# Side-chain swaps in a minibinder against an HTH cro/C1-type protein

The target is an HTH cro/C1-type domain-containing protein from Pseudomonadota.

Target sequence: MNARALVAWNVRRIRVDRGIPQEQLAFDAGIDRSYMGRIEQQKENPTIDLLDRIATTLGIHLSELFAEPAKGATPPKPMSRGRKPPRPSRDRK

Starting binder: GPPPGEQVMDPAKAARMFEEMERRLRAKGVPPEDIEEFRRLARRALEQPTQENMVAALMLHARLMRQ

Predicted starting complex, target first:
């Protein structure tokens, strides 16, 4: 898996695991929303400096964005409904 | 400017980052030969901080930390 694919996989995996919508990550990292989406679609080749801003925002080391997926890992599912992470379990009560 | 999306991390920051990365490899018990290989790639990236050199060091580090 090439570097661009690893970044896309790990960004999505980590933010989804933590319940962070894509647009929220872009906002917190100071990155254009559409550009963040294209990173996760492997349509961009971001600089190391920009990737470091993403890693810092996520509270991980930069090299974790380049980690190989565990064998048999399935792609993380996209979060639905944009920015509704505050309802962690059931959507609405 | 022209190289906004291409470049280099501040050299002092990059050096500190690579030092932390080496400490993580040691803490994980990575064999000294693999740590030496990482140090070689990190030194090259510090001497010539192209995106290619930085990515090579980062990818090796991630591979070594995976197991």
């Amino acid at each position: 898996m090439n570097a661009r694919a690893l970044v896309a996989w790990n960004v999505r995996r980590i933010r989804v695991d933590r319940g962070i919508p894509q647009e929220q990550l872009a906002f917190d990292a100071g990155i254009d929303r559409s550009y963040m989406g294209r990173i996760e679609q492997q349509k961009e080749n971001p600089t190391i400096d920009l990737l470091d801003r993403i890693a810092t925002t996520l509270g991980i080391h930069l090299s974790e964005l380049f980690a190989e997926p565990a064998k048999g890992a399935t792609p993380p599912k996209p979060m639905s409904r944009g920015r509704k992470p505050p309802r962690p379990s059931r959507d609405r009560k | 400017g022209p190289p906004p999306g291409e470049q280099v991390m501040d050299p002092a920051k990059a050096a500190r980052m690579f030092e932390e990365m080496e400490r993580r490899l040691r803490a994980k018990g990575v064999p000294p030969e693999d740590i030496e290989e990482f140090r070689r790639l990190a030194r090259r990236a510090l001497e010539q901080p192209t995106q290619e050199n930085m990515v090579a060091a980062l990818m090796l580090h991630a591979r070594l930390m995976r197991q």

All structures and effects on binding described here are computed, not measured.

## Round 1: glutamine 51 to alanine

Gln51, in the binder's third helix, hydrogen-bonds to the backbone of target Pro46 and rests against target Thr47. The swap is predicted to leave binding essentially unchanged, so the starting design remains the reference. Alanine keeps neither contact, which suggests that they contribute little.

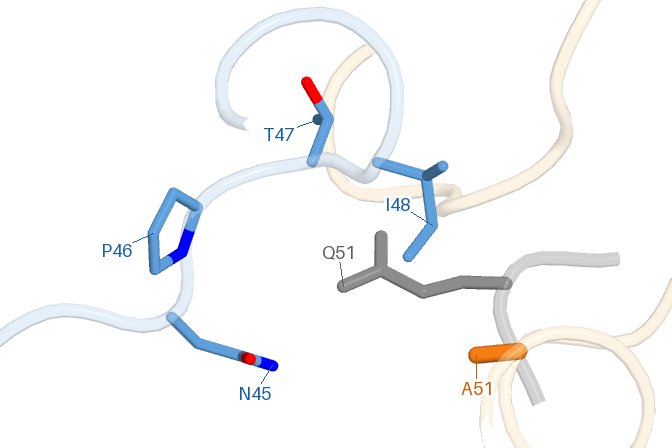
Glutamine 51 to alanine near target Asn45, Pro46, Thr47 and Ile48, with the old side chain gray, the new orange and the target blue. In every panel, a dashed line is a polar contact in that particular model; some don't hold up in repeat predictions, and the text doesn't count them.

## Round 2: valine 8 to alanine and proline 31 to alanine

Both binder residues lie in loops, without lasting target contact. Together the swaps are predicted to improve binding, and this design becomes the reference. Neither alanine engages the target, so contacts do not explain the gain.

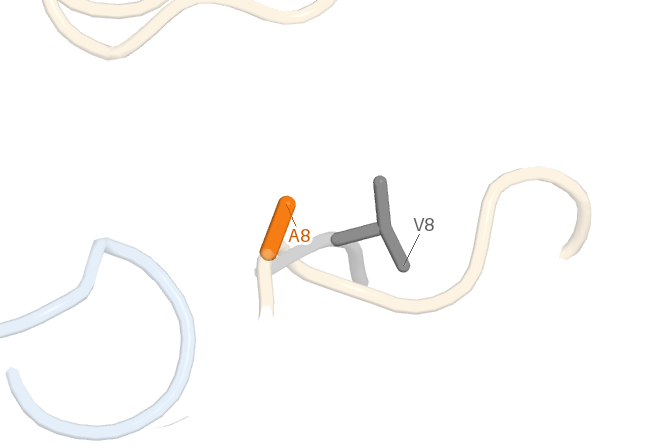
Valine 8 to alanine, with no target residue close enough to show.

## Round 3: glutamate 6 to arginine and methionine 59 to glutamine

The binder's loop residue Glu6 grazes target Thr47, while Met59, in helix 3, lies against target Phe66. This pair is predicted to impair binding severely. Arg6 has no steady partner; Gln59 touches target Leu6 and Phe66 and hydrogen-bonds to Glu68. Either a polar amide beside hydrophobic residues or the charge reversal could be responsible.

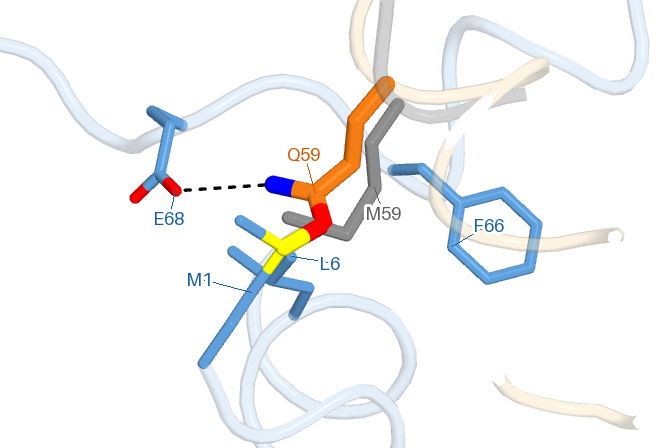
Methionine 59 to glutamine among target Met1, Leu6, Phe66 and Glu68.

## Round 4: methionine 17 to tyrosine and arginine 24 to glutamate

In binder helix 1, Met17 contacts target Leu62, and Arg24 packs and hydrogen-bonds with target His61. The swaps are predicted to diminish binding greatly. Tyr17 adds target Ile48 and a hydrogen bond to Asp52, but Glu24 hardly reaches His61. The binder also shifts, and its Leu58 leaves target Ile48, so the new contacts may come at the expense of the overall fit.

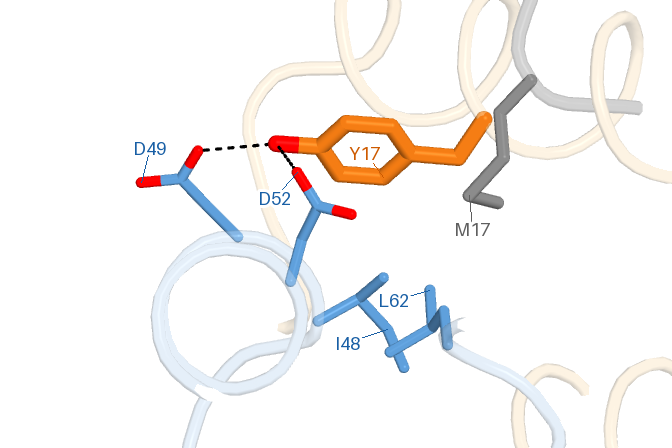
Methionine 17 to tyrosine beside target Ile48, Asp49, Asp52 and Leu62.

## Round 5: methionine 17 to phenylalanine

Here binder Met17, resting on target Leu62, changes alone. Phenylalanine is predicted to impair binding sharply. It still touches Leu62, but binder Leu58 again loses target Ile48. Both aromatic variants share this loss, suggesting that a rigid ring disturbs packing that flexible methionine allows.

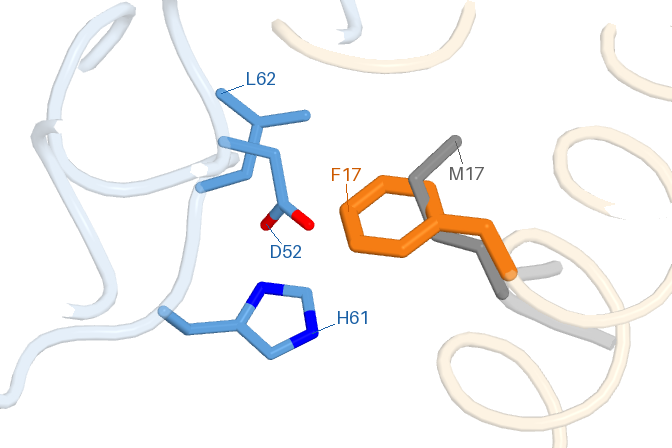
Methionine 17 to phenylalanine near target Asp52, His61 and Leu62.

## Round 6: leucine 58 to phenylalanine and methionine 59 to tryptophan

Leu58, in binder helix 3, nestles among target Ile48, Leu62, Ser63 and Phe66, the last shared with binder Met59. The two rings together are predicted to diminish binding drastically. No reliable bound arrangement emerges, plausibly because the site cannot hold so much bulk.

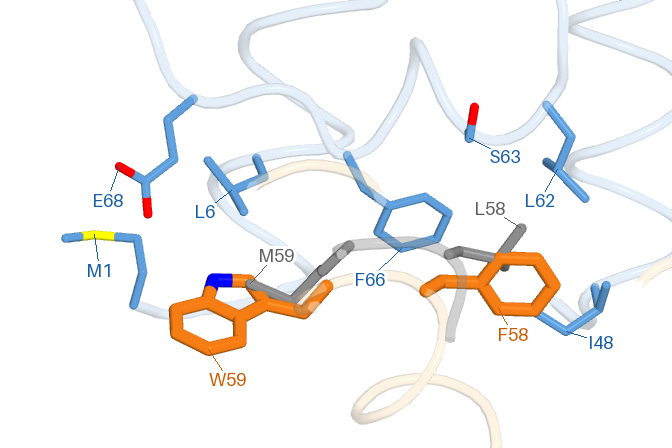
Leucine 58 to phenylalanine and methionine 59 to tryptophan, with target Leu6, Ile48, Leu62, Ser63 and Phe66.

## Round 7: glycine 1 to alanine and methionine 9 to leucine

In the binder's opening loop, Gly1 brushes target Asp32, and Met9 spans target Ile48, Asp49 and Asp52. These swaps are predicted to impair binding. Ala1 has no lasting contact, and Leu9 loses Asp52. Leucine's shorter reach may matter, though the two effects cannot be separated.

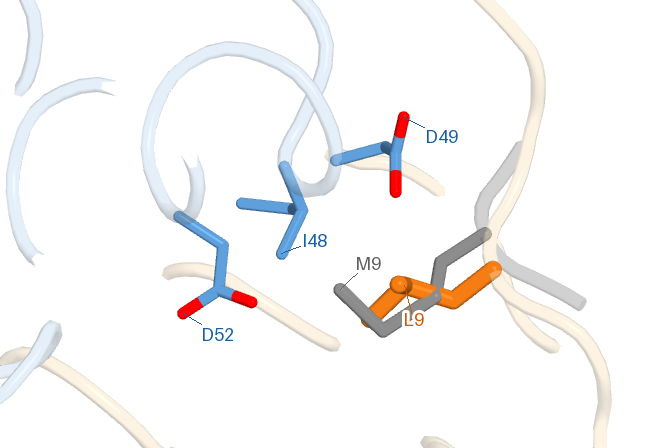
Methionine 9 to leucine against target Ile48, Asp49 and Asp52.

## Round 8: proline 2 to alanine and arginine 24 to tyrosine

Binder Pro2 is a loop residue with no steady partner, whereas Arg24 hydrogen-bonds to target His61. Changing both is predicted to diminish binding. Ala2 stays unengaged, and Tyr24 leans on His61 without the hydrogen bond. Glutamate also lost that bond, hinting at its value, but neither swap was made alone.

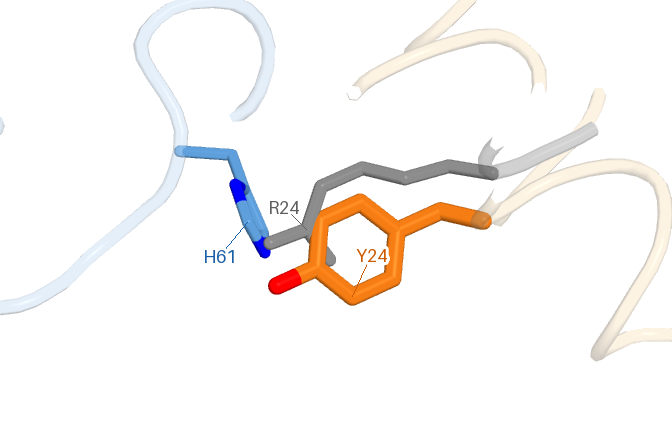
Arginine 24 to tyrosine beside target His61.

## Round 9: lysine 13 to valine

From binder helix 1, Lys13 forms salt bridges with target Asp49 and Asp52. Valine is predicted to impair binding. Short and uncharged, it reaches neither aspartate, and binder Leu58 parts from target Ile48. This acidic patch apparently favors a long, positive side chain.

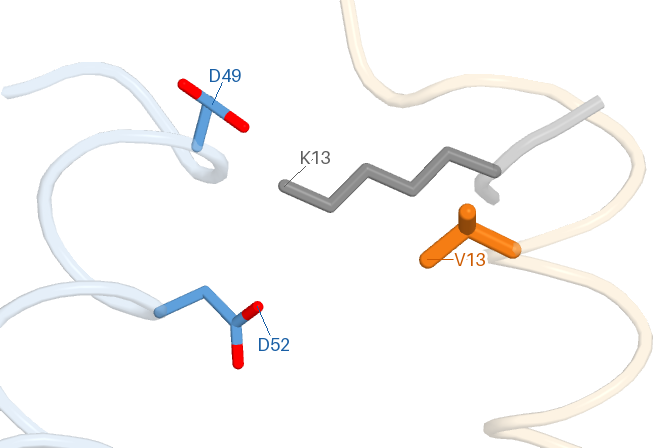
Lysine 13 to valine opposite target Asp49 and Asp52.

## Round 10: arginine 66 to glutamine

Arg66, at the end of binder helix 3, only skims target Glu68. The swap is predicted to boost binding and joins the two alanines in a new reference. Gln66 settles against target Ala67 and hydrogen-bonds to the Glu68 backbone, while binder Ala62 gains contact with target Phe66. A well-placed neutral amide seems more useful here than a loosely paired charge.

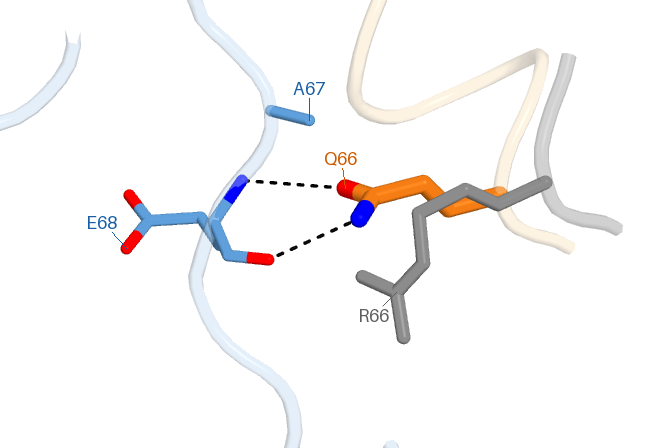
Arginine 66 to glutamine beside target Ala67 and Glu68.

## Round 11: lysine 13 to glycine and leucine 58 to lysine

Binder Lys13 pairs with the target's two aspartates, and Leu58 occupies the patch around target Ile48, Leu62 and Phe66. The combination is predicted to impair binding profoundly. The binder finds no convincing placement. Likely causes are the missing salt bridges, a helix loosened by glycine, and a charge facing hydrophobic residues.

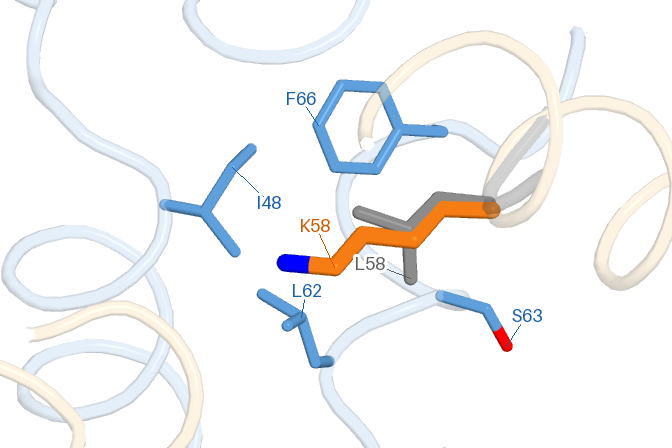
Leucine 58 to lysine, overlaid on the reference pose, among target Ile48, Leu62, Ser63 and Phe66.

## Round 12: glycine 5 to proline and glutamine 66 to arginine

The backbone of binder Gly5, in the opening loop, hydrogen-bonds to target Thr47; Gln66 holds target Ala67 and Glu68. Together the swaps are predicted to diminish binding. Pro5 loses its contact, and Arg66 merely brushes target Ala67 through Ala70. Arginine's return undoes round 10 and probably explains at least part of the decline.

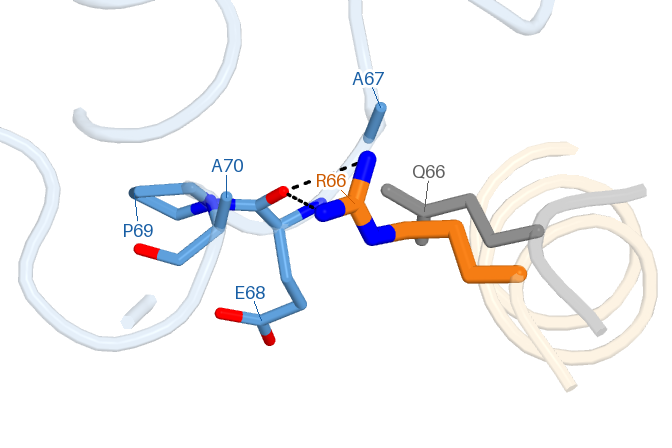
Glutamine 66 to arginine alongside target Ala67, Glu68, Pro69 and Ala70.

## Round 13: lysine 13 to asparagine and alanine 62 to histidine

Binder Lys13 bridges target Asp49 and Asp52, while Ala62, in helix 3, sits against target Ser63 and Phe66. This pairing is predicted to impair binding heavily. Asn13 has no steady partner, and His62 moves to target Leu6 and Glu68. Despite some new contacts elsewhere, binder Met9 loses target Ile48 and Asp49, and Arg24 loses its hydrogen bond. Lost charge and added bulk may both contribute.

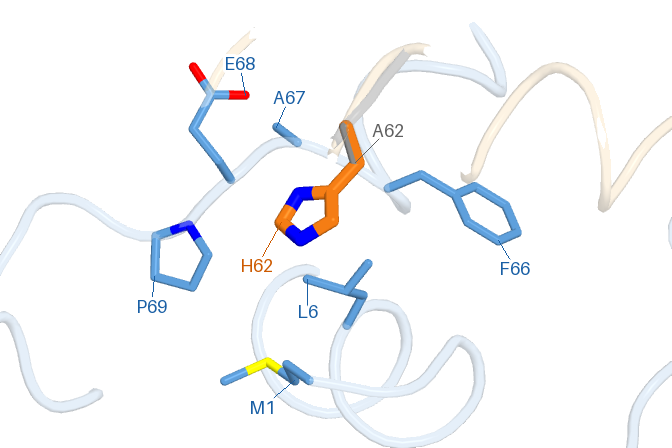
Alanine 62 to histidine, with the old binder overlaid on the new pose, near target Leu6, Phe66, Ala67 and Glu68.

## Round 14: glutamate 6 to histidine and glutamate 20 to histidine

Binder Glu6 now rests on target Thr47, and Glu20, in helix 1, grazes target His61. Predicted binding stays about level, and the reference stands. Each histidine touches the same partner lightly, suggesting tolerant positions at the rim.

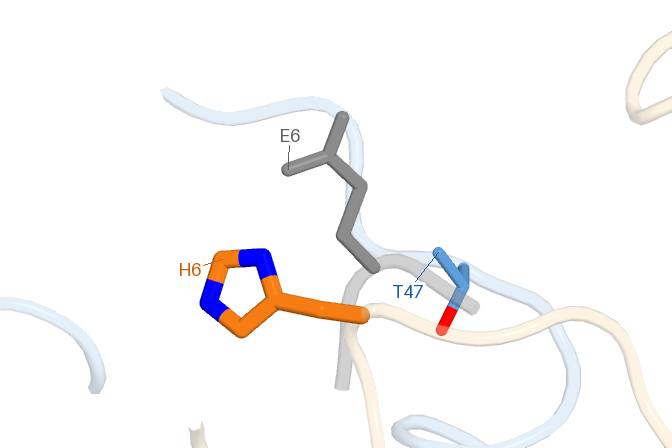
Glutamate 6 to histidine beside target Thr47.

## Round 15: glutamine 51 to arginine and leucine 58 to phenylalanine

Binder Gln51 hydrogen-bonds to target Asn45 and the Pro46 backbone; Leu58 contacts target Ile48, Leu62, Ser63 and Phe66. The swaps are predicted to diminish binding steeply. Arg51 keeps both partners, but Phe58 and binder Ala62 lose target Ser63. The ring may wedge the helix away, consistent with round 6, although arginine could share the blame.

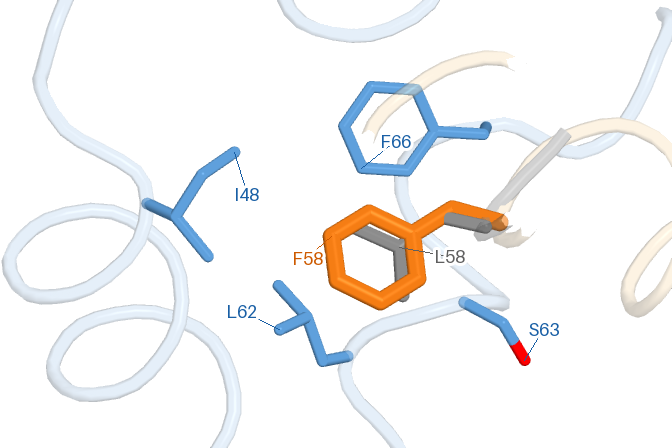
Leucine 58 to phenylalanine among target Ile48, Leu62, Ser63 and Phe66.

## Round 16: glutamate 20 to methionine and alanine 62 to leucine

Binder Glu20 scarcely meets target His61, whereas Ala62 lies against target Ser63 and Phe66. The pair is predicted to impair binding severely. No dependable complex is modelled. Since position 20 accepted histidine and both designs enlarging position 62 fared poorly, crowding by leucine is the likelier cause.

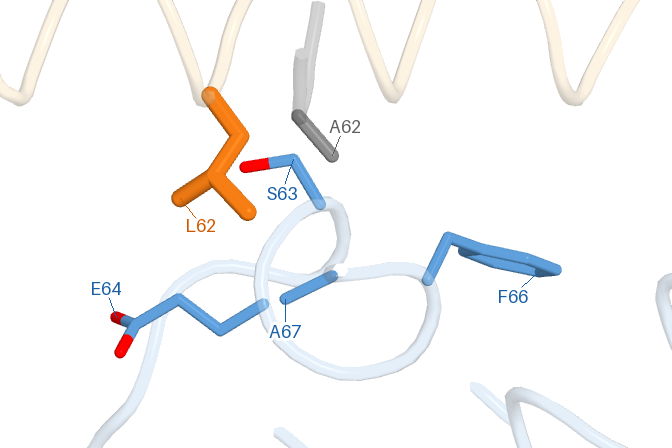
Alanine 62 to leucine near target Ser63, Glu64, Phe66 and Ala67.

## What the predictions favor

The best design, from round 10, carries valine 8 to alanine, proline 31 to alanine and arginine 66 to glutamine. Its interface is confidently modelled, and the swaps together are predicted to improve binding greatly over the start.

Final binder: GPPPGEQAMDPAKAARMFEEMERRLRAKGVAPEDIEEFRRLARRALEQPTQENMVAALMLHARLMQQ

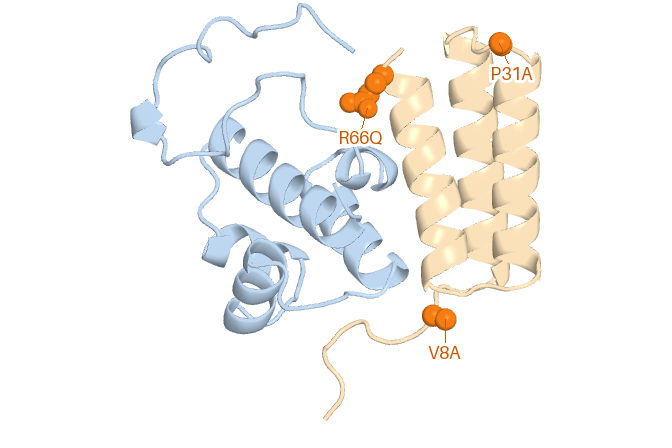
The final complex, with the target pale blue, the binder pale orange and the changed side chains as orange spheres.

The predictions favor nonaromatic hydrophobic side chains against target Ile48, Leu62 and Phe66: binder Leu58 at the center, with Met9, Met17 and Met59 around it and a small Ala62. Binder Met54, Val55 and His61 also make contacts but were never varied.

Around this core, the models prefer binder Lys13 opposite target Asp49 and Asp52, Gln66 at the target Glu68 backbone and, less certainly, Arg24 at target His61. They disfavor a ring at binder position 17 and removal of the Lys13 charge. On evidence from paired swaps only, they also discourage a ring or charge at 58 and bulk at 62.